Q: The target is the eukaryotic small ribosomal subunit protein uS15: MGRMHSKGKGISGSALPYRRSVPTWLKLTSEEVKEQIYKHAKKGLTPSQIGVILRDSHGVAQVRYVTGNKILRILKAKGLAPTLPEDLHCLIKKAVSVRKHLERNRKDCDAKFHLILIEARIHRLARYYKTRRVLPPNWKYESSTASALVA

The starting minibinder is: QEKKDKDKEKKLKKEFKKLKDKAAKLFKKYFKSDDGDEDDFKELIKEMKKIIKKMKKIIKQLKKTKSPSKSKKRLIKFAKRLIKQVEEEIKIFP

Structure prediction before any mutation:
Amino acid sequence: MGRMHSKGKGISGSALPYRRSVPTWLKLTSEEVKEQIYKHAKKGLTPSQIGVILRDSHGVAQVRYVTGNKILRILKAKGLAPTLPEDLHCLIKKAVSVRKHLERNRKDCDAKFHLILIEARIHRLARYYKTRRVLPPNWKYESSTASALVA
Amino acid sequence: QEKKDKDKEKKLKKEFKKLKDKAAKLFKKYFKSDDGDEDDFKELIKEMKKIIKKMKKIIKQLKKTKSPSKSKKRLIKFAKRLIKQVEEEIKIFP
Repeated sequence: MGRMHSKGKGISGSALPYRRSVPTWLKLTSEEVKEQIYKHAKKGLTPSQIGVILRDSHGVAQVRYVTGNKILRILKAKGLAPTLPEDLHCLIKKAVSVRKHLERNRKDCDAKFHLILIEARIHRLARYYKTRRVLPPNWKYESSTASALVA
Repeated sequence: QEKKDKDKEKKLKKEFKKLKDKAAKLFKKYFKSDDGDEDDFKELIKEMKKIIKKMKKIIKQLKKTKSPSKSKKRLIKFAKRLIKQVEEEIKIFP
């Protein structure tokens, strides 16, 4: 997910089942899907990665129709949710990588400008998540401690 | 004539660098502030569009020089990539 906000609209909801019941052809029950979600999260997988694995390995196209909840909400209930939103985490990881490159290549002006743009996206996305109360209102990105956030 | 084109290319490269630095300062100023409001973001977008316009003018002027220079070709490629990056950033502001 490298996006600041979801762009465009996905497929129309009219293609989704009217009721949130488990189809008879689905091999896993709601609880079995939740257990797989917990197992993968304990391995350090992101919610997006877990969704892909469930689709590819177990034929679960949409977790919310089987369980009634999104993967992230299921993980939050168990205390396994990541501390940072996935897209913010990826941006910070990219910023740390570019900053490490600049420590060895201090005169790389392209990378300097790229870092400024990445950090601008981090600040804007953090502001968005603060207004949505996903992040504490006093949260701030600091380049000096950013590597600890994504370790 | 080749020397004249090289001097113009050097001047245009210097001007482009100033615009790049100005754009970088604007991003830092407005995106590090939690106090920015909608009017501040609108002014940022307006100023960034002005900078993009000037950068595009510089690219047109570089293309008009007749120097068959690898340095000129590299500069144009870098400038186009940088303009694309800035345009993508300001598009995210609805």

A: All structures and binding changes here are computed predictions, not laboratory measurements.

Q: What does K20→R/F41→I do to the binder?

A: These residues, in helices 1 and 2, have no assignable contacts because the starting design, our template, has no reliable pose. Predicted binding is essentially unchanged, and the variant's placement is just as uncertain.

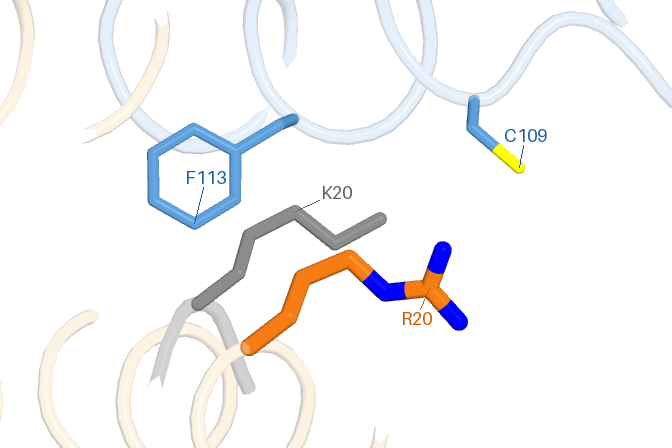
Binder K20→R with target C109 and F113, showing the old side chain in gray, the new in orange and target residues in blue. Throughout, dashed lines are the polar contacts of just the one model drawn; the text follows the consensus of the predictions, so the two can differ.

Q: And K20→I/F78→R?

A: This removes a charge from helix 1 and adds one to helix 3, with neither old residue's partners known. The variant performs like the template in silico and still finds no definite pose.

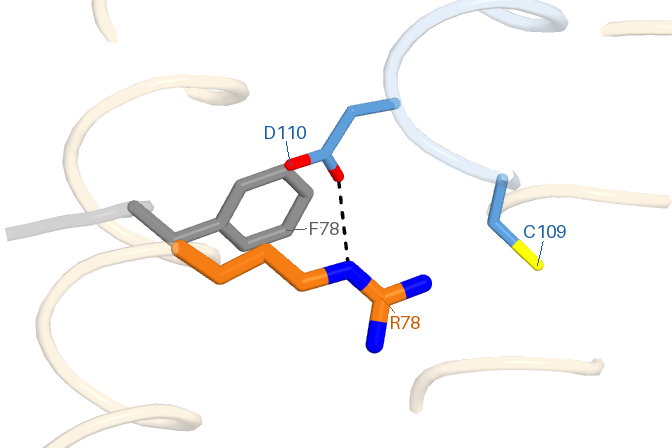
Binder F78→R with target C109 and D110.

Q: What about A23→G/L82→D, in helices 1 and 3?

A: Their contacts are likewise unknown. The pair is predicted to impair binding. No pose explains it, though glycine and aspartate both tend to destabilize helices.

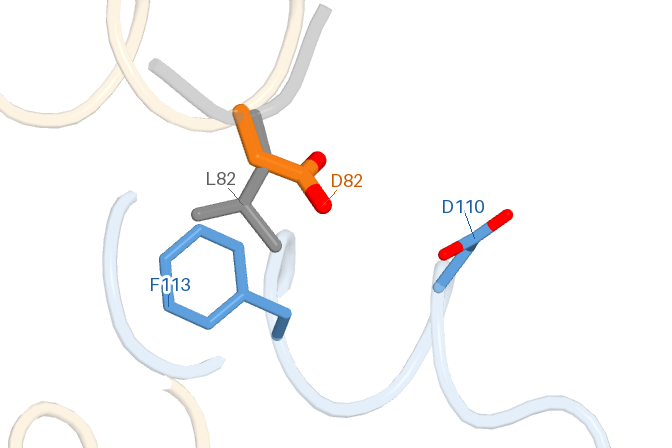
Binder L82→D with target D110 and F113.

Q: How does S33→A/E89→A fare?

A: Alanines replace a loop serine and a helix 3 glutamate, neither with established partners. The result is a predicted loss, with docking too uncertain to suggest why.

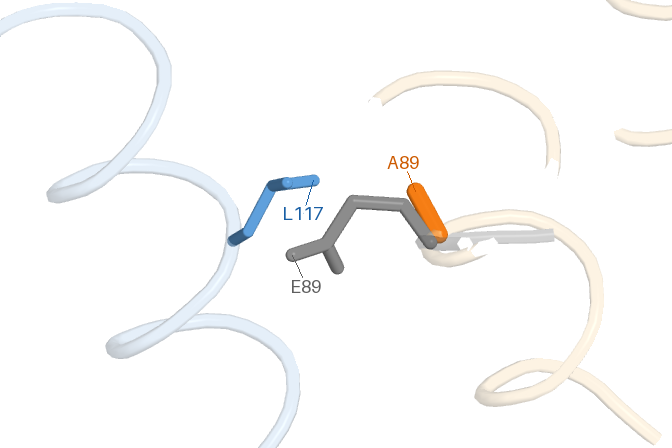
Binder E89→A with target L117, the old binder laid onto the new pose.

Q: And G36→R/I92→M?

A: A loop glycine and a helix 3 isoleucine change, again without known contacts. This variant underperforms in silico, and its unsettled pose offers no explanation.

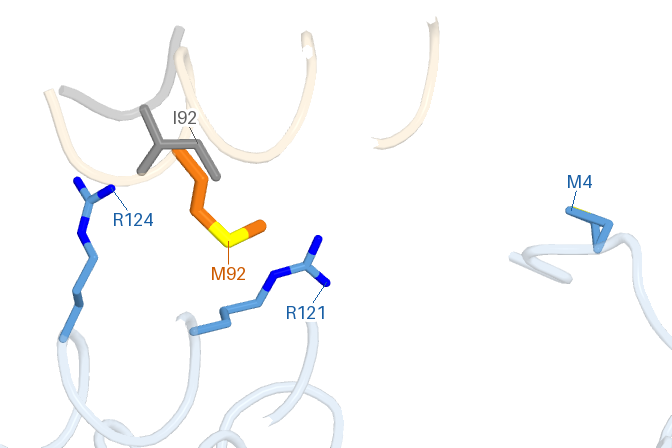
Binder I92→M with target M4, R121 and R124.

Q: What happens with A24→E/F78→I?

A: Helix 1 gains an acid and helix 3 loses a ring, at positions with no defined partners. Predicted binding stays level and the pose unresolved, so the starting design remains the template.

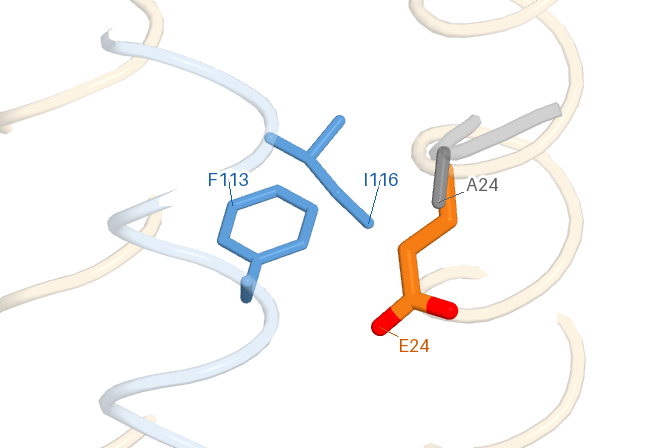
Binder A24→E with target F113 and I116.

Q: What about E89→T/I92→F?

A: Both lie in helix 3, without established contacts. The outcome is a large predicted gain, and this becomes the template. A credible pose emerges: T89 rests against the target's L117 and hydrogen-bonds to its R121, while F92 lies against its L91, R121 and L125. The ring probably suits that patch of leucines, and threonine adds a compact polar contact, but the two effects cannot be separated.

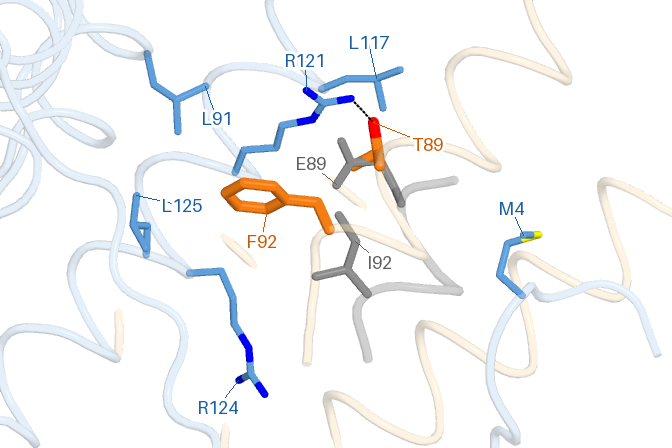
Binder I92→F and E89→T with target L91, L117, R121, R124 and L125.

Q: How does A24→I/E38→P/F93→I compare?

A: In the template, A24 touches the target's F113, E38 in helix 2 forms salt bridges with its R124 and R127, and F93 in helix 3 covers its A120 and R124. The predicted loss is large, and the pose becomes unreliable. Crowding at 24, a helix-disrupting proline or the missing ring could each contribute.

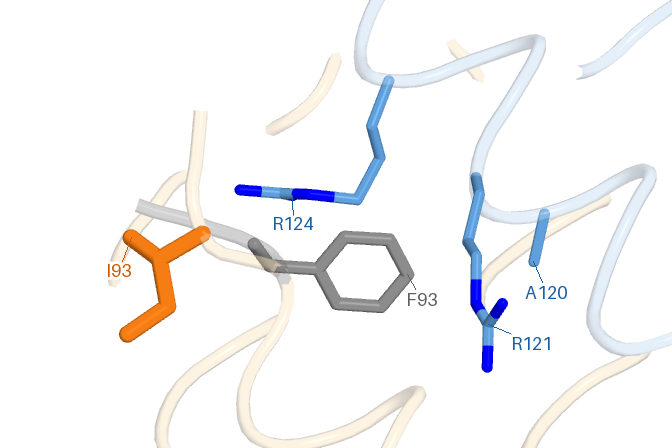
Binder F93→I with target A120, R121 and R124.

Q: And E88→S/F92→V?

A: E88 only grazes the target's R121, while F92 spans its L91, R121 and L125. The variant is expected to be a weaker binder. S88 gains a hydrogen bond to R121, but V92 merely brushes that arginine and misses both leucines. Valine is probably too short for the patch.

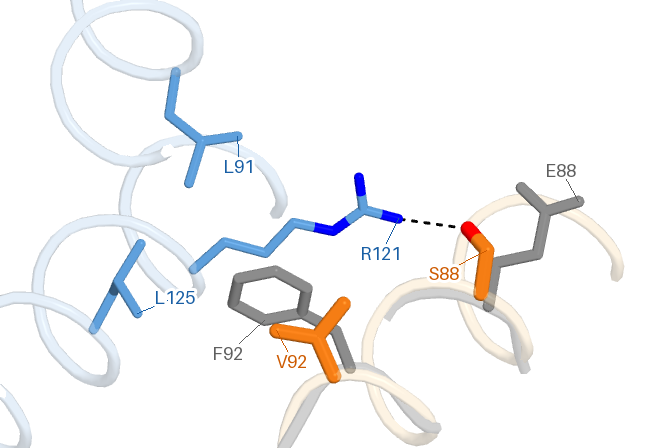
Binder F92→V and E88→S with target L91, R121 and L125.

Q: What does E38→N/F93→L do?

A: It replaces the acid paired with the target's R124 and R127, and the ring over its A120 and R124. This is predicted to impair binding. N38 has no lasting contact, and L93 leaves A120 but keeps R124, adding a backbone hydrogen bond. Binder E88 gains a salt bridge to R121, while Y30 loses R127 and F92 loses L91. Lost charge pairing and looser packing may both matter.

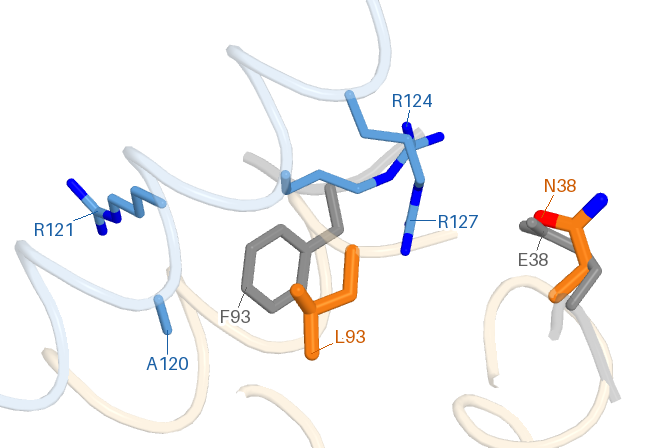
Binder F93→L and E38→N with target A120, R121, R124 and R127.

Q: What about Y30→L/D37→F?

A: Y30 in helix 1 hydrogen-bonds to the target's R127, which loop residue D37 grazes. The variant underperforms in silico. Neither replacement holds a contact. Despite new contacts elsewhere, binder E38 loses its salt bridge to R124 and F92 slips off both target leucines. Removing polar groups near R127 may shift the whole interface.

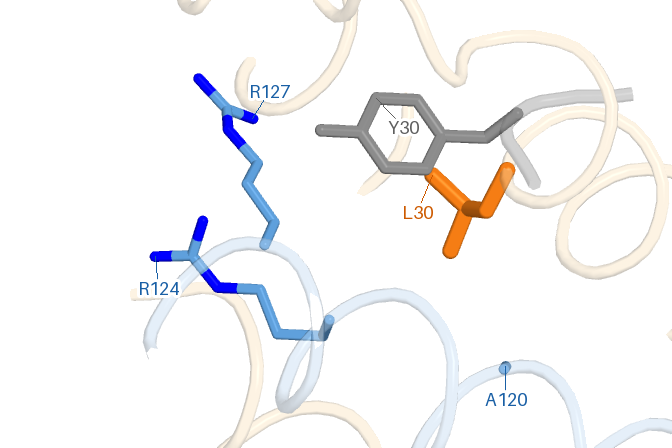
Binder Y30→L with target A120, R124 and R127.

Q: And K17→L/F31→M, both in helix 1?

A: K17 has no steady partner, while F31 meets the target's A120, H123 and R124. The variant far outperforms the template in silico and replaces it. M31 lies along the target's E119, A120 and H123, and binder Y30 trades R127 for H123 and R124. Flexible methionine may fit this helical surface better. L17 makes no steady contact, but could help indirectly.

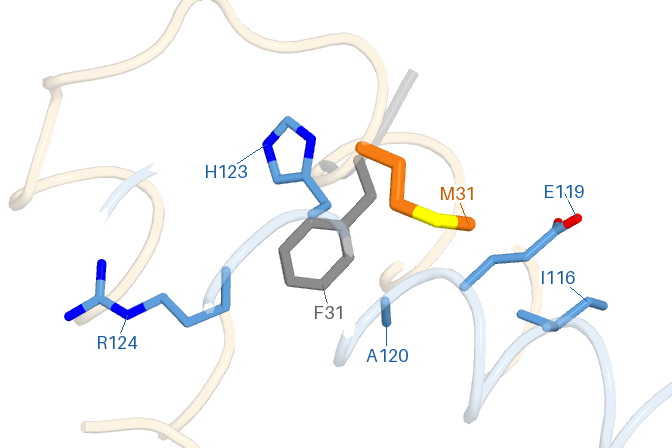
Binder F31→M with target E119, A120, H123 and R124.

Q: What happens with F41→I/I59→L/F78→R?

A: F41 touches the target's R124, F78 touches its D110, and I59 in helix 2 has no steady partner. A predicted gain makes this the template. I41 reaches both R124 and R127, R78 forms a salt bridge with D110, and L59 remains unengaged. Binder L82 and Q85 pick up the target's D110 and H114 respectively, although E38 and Y30 lose R124.

Matching the aspartate with a positive charge plausibly helps, but no edit is isolated. F41→I and F78→R each appeared in earlier neutral variants, so any benefit may depend on an established pose.

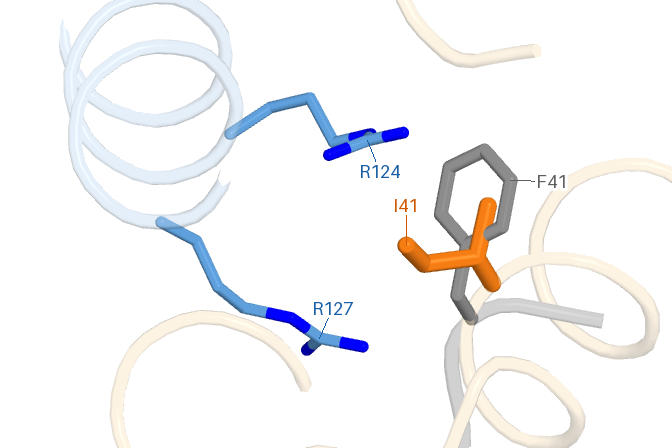
Binder F41→I with target R124 and R127.

Q: How about L82→I/E88→D?

A: L82 contacts the target's D110 and F113, and E88 skims its R121. Predicted binding hardly moves. I82 keeps only F113 and D88 still skims R121, suggesting that these conservative swaps preserve what matters.

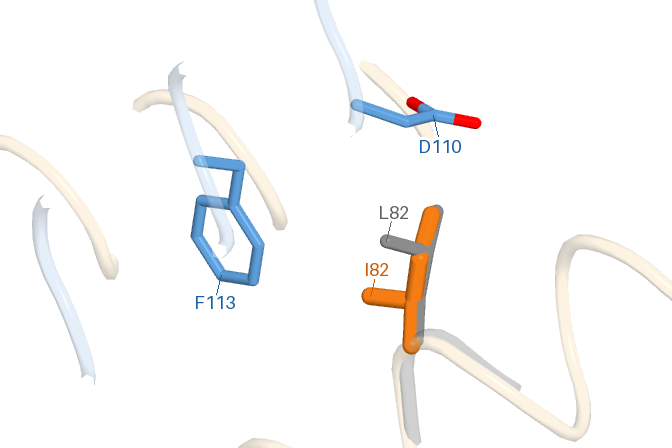
Binder L82→I with target D110 and F113.

Q: And F27→W/V86→I?

A: F27 in helix 1 sits against the target's L117 and A120, and V86 in helix 3 against its F113. A weaker binder is expected. Both larger residues keep those partners, and binder Q85 gains a backbone hydrogen bond to R121. However, M31 loses its backbone hydrogen bond to H123, and D37 and D40 lose R127. The added bulk may displace neighbouring contacts.

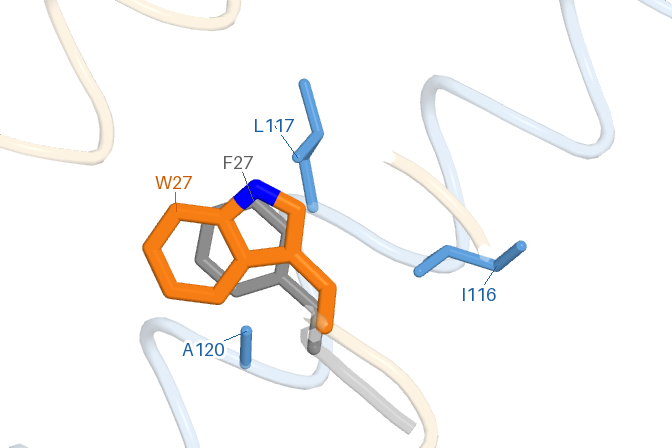
Binder F27→W with target I116, L117 and A120.

Q: What does I58→V/Q85→D/F93→L do?

A: I58 in helix 2 has no steady partner, Q85 touches the target's H114, and F93 covers its A120 and R124. There is no clear predicted change. V58 stays unengaged and D85 makes only glancing contacts. L93 keeps A120 and makes backbone hydrogen bonds to R124 and R127, so leucine seems tolerable in this setting. Binder D37 and D40 lose R127 here too, so that alone need not impair predicted binding.

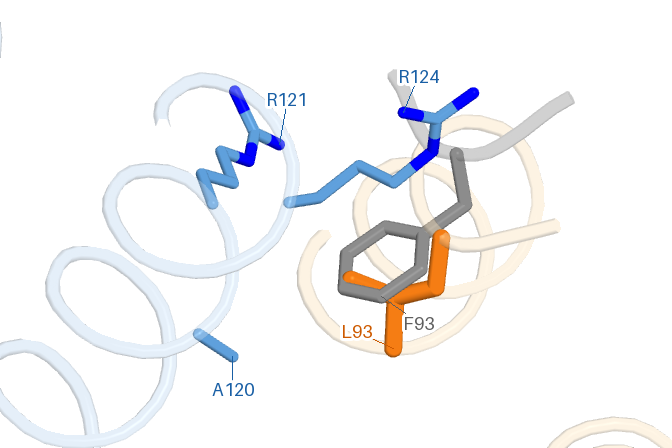
Binder F93→L with target A120, R121 and R124.

Q: And K66→P/L82→I?

A: K66 is a loop residue without steady contacts, and L82 meets the target's D110 and F113. The variant matches the template in silico. P66 stays unengaged and I82 again keeps only F113, suggesting that its contact with D110 is dispensable.

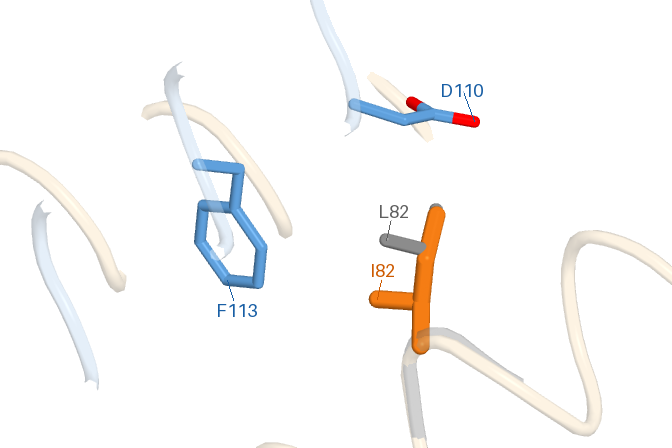
Binder L82→I with target D110 and F113.

Q: What about K20→M/A23→M/Q85→D?

A: K20 forms a salt bridge with the target's D110, both K20 and A23 touch its F113, and Q85 touches its H114. These edits bring a predicted loss. Both methionines contact F113, but the salt bridge disappears and D85 only grazes the target. Binder D37 and D40 lose R127, and I41 loses R124, despite some gains elsewhere. Since Q85→D also appeared in a neutral variant, the missing charge at 20 or extra bulk at 23 is the likelier cause.

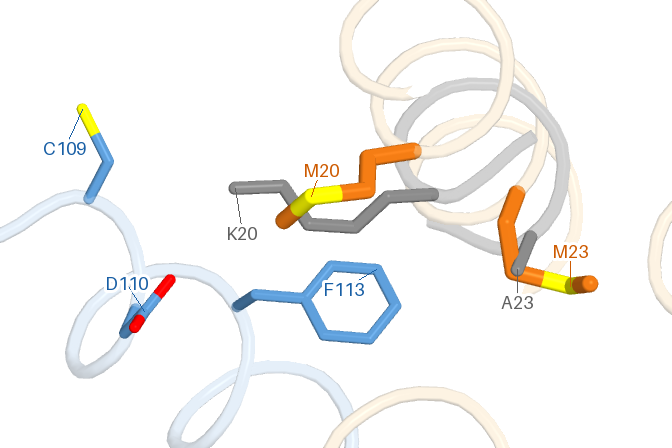
Binder K20→M and A23→M with target C109, D110 and F113.

Q: Which design comes out best?

A: The one carrying K17→L/F31→M/F41→I/I59→L/F78→R/E89→T/I92→F has a confidently modelled interface and is expected to bind far more strongly than the start: QEKKDKDKEKKLKKEFLKLKDKAAKLFKKYMKSDDGDEDDIKELIKEMKKIIKKMKKILKQLKKTKSPSKSKKRLIKRAKRLIKQVEETIKFFP

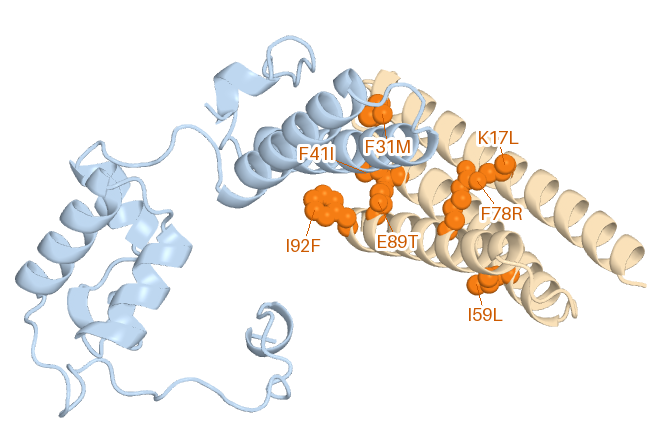
The final complex, with the target in pale blue, the binder in pale orange and side chains that differ from the start as orange spheres.

Q: What does this target want from a binder?

A: The predictions favor a nonpolar face with matching charges at either end. Binder K20, R78 and R81 offer positive charges to the target's D110, while binder D40 offers a negative one to its R127, supported by backbone hydrogen bonds from the adjacent loop.

Between them, binder A23, A24, L82 and V86 surround the target's F113, and F27 covers its L117 and A120. The predictions also favor flexible M31 and aromatic Y30 beside the target's H123, hydrophobic I41 and F93 against its R124, small polar T89 at its R121, and a large ring at 92 reaching its L91 and L125.

They tolerate isoleucine at binder position 82 and, in one setting, leucine at 93. They argue against shrinking 92, removing the positive charge at 20, enlarging 23, 24, 27 or 86, stripping polar groups from 30, 37 and 38, or placing glycine or proline in the contacting helices. Because the edits come in groups, each of these preferences remains an inference.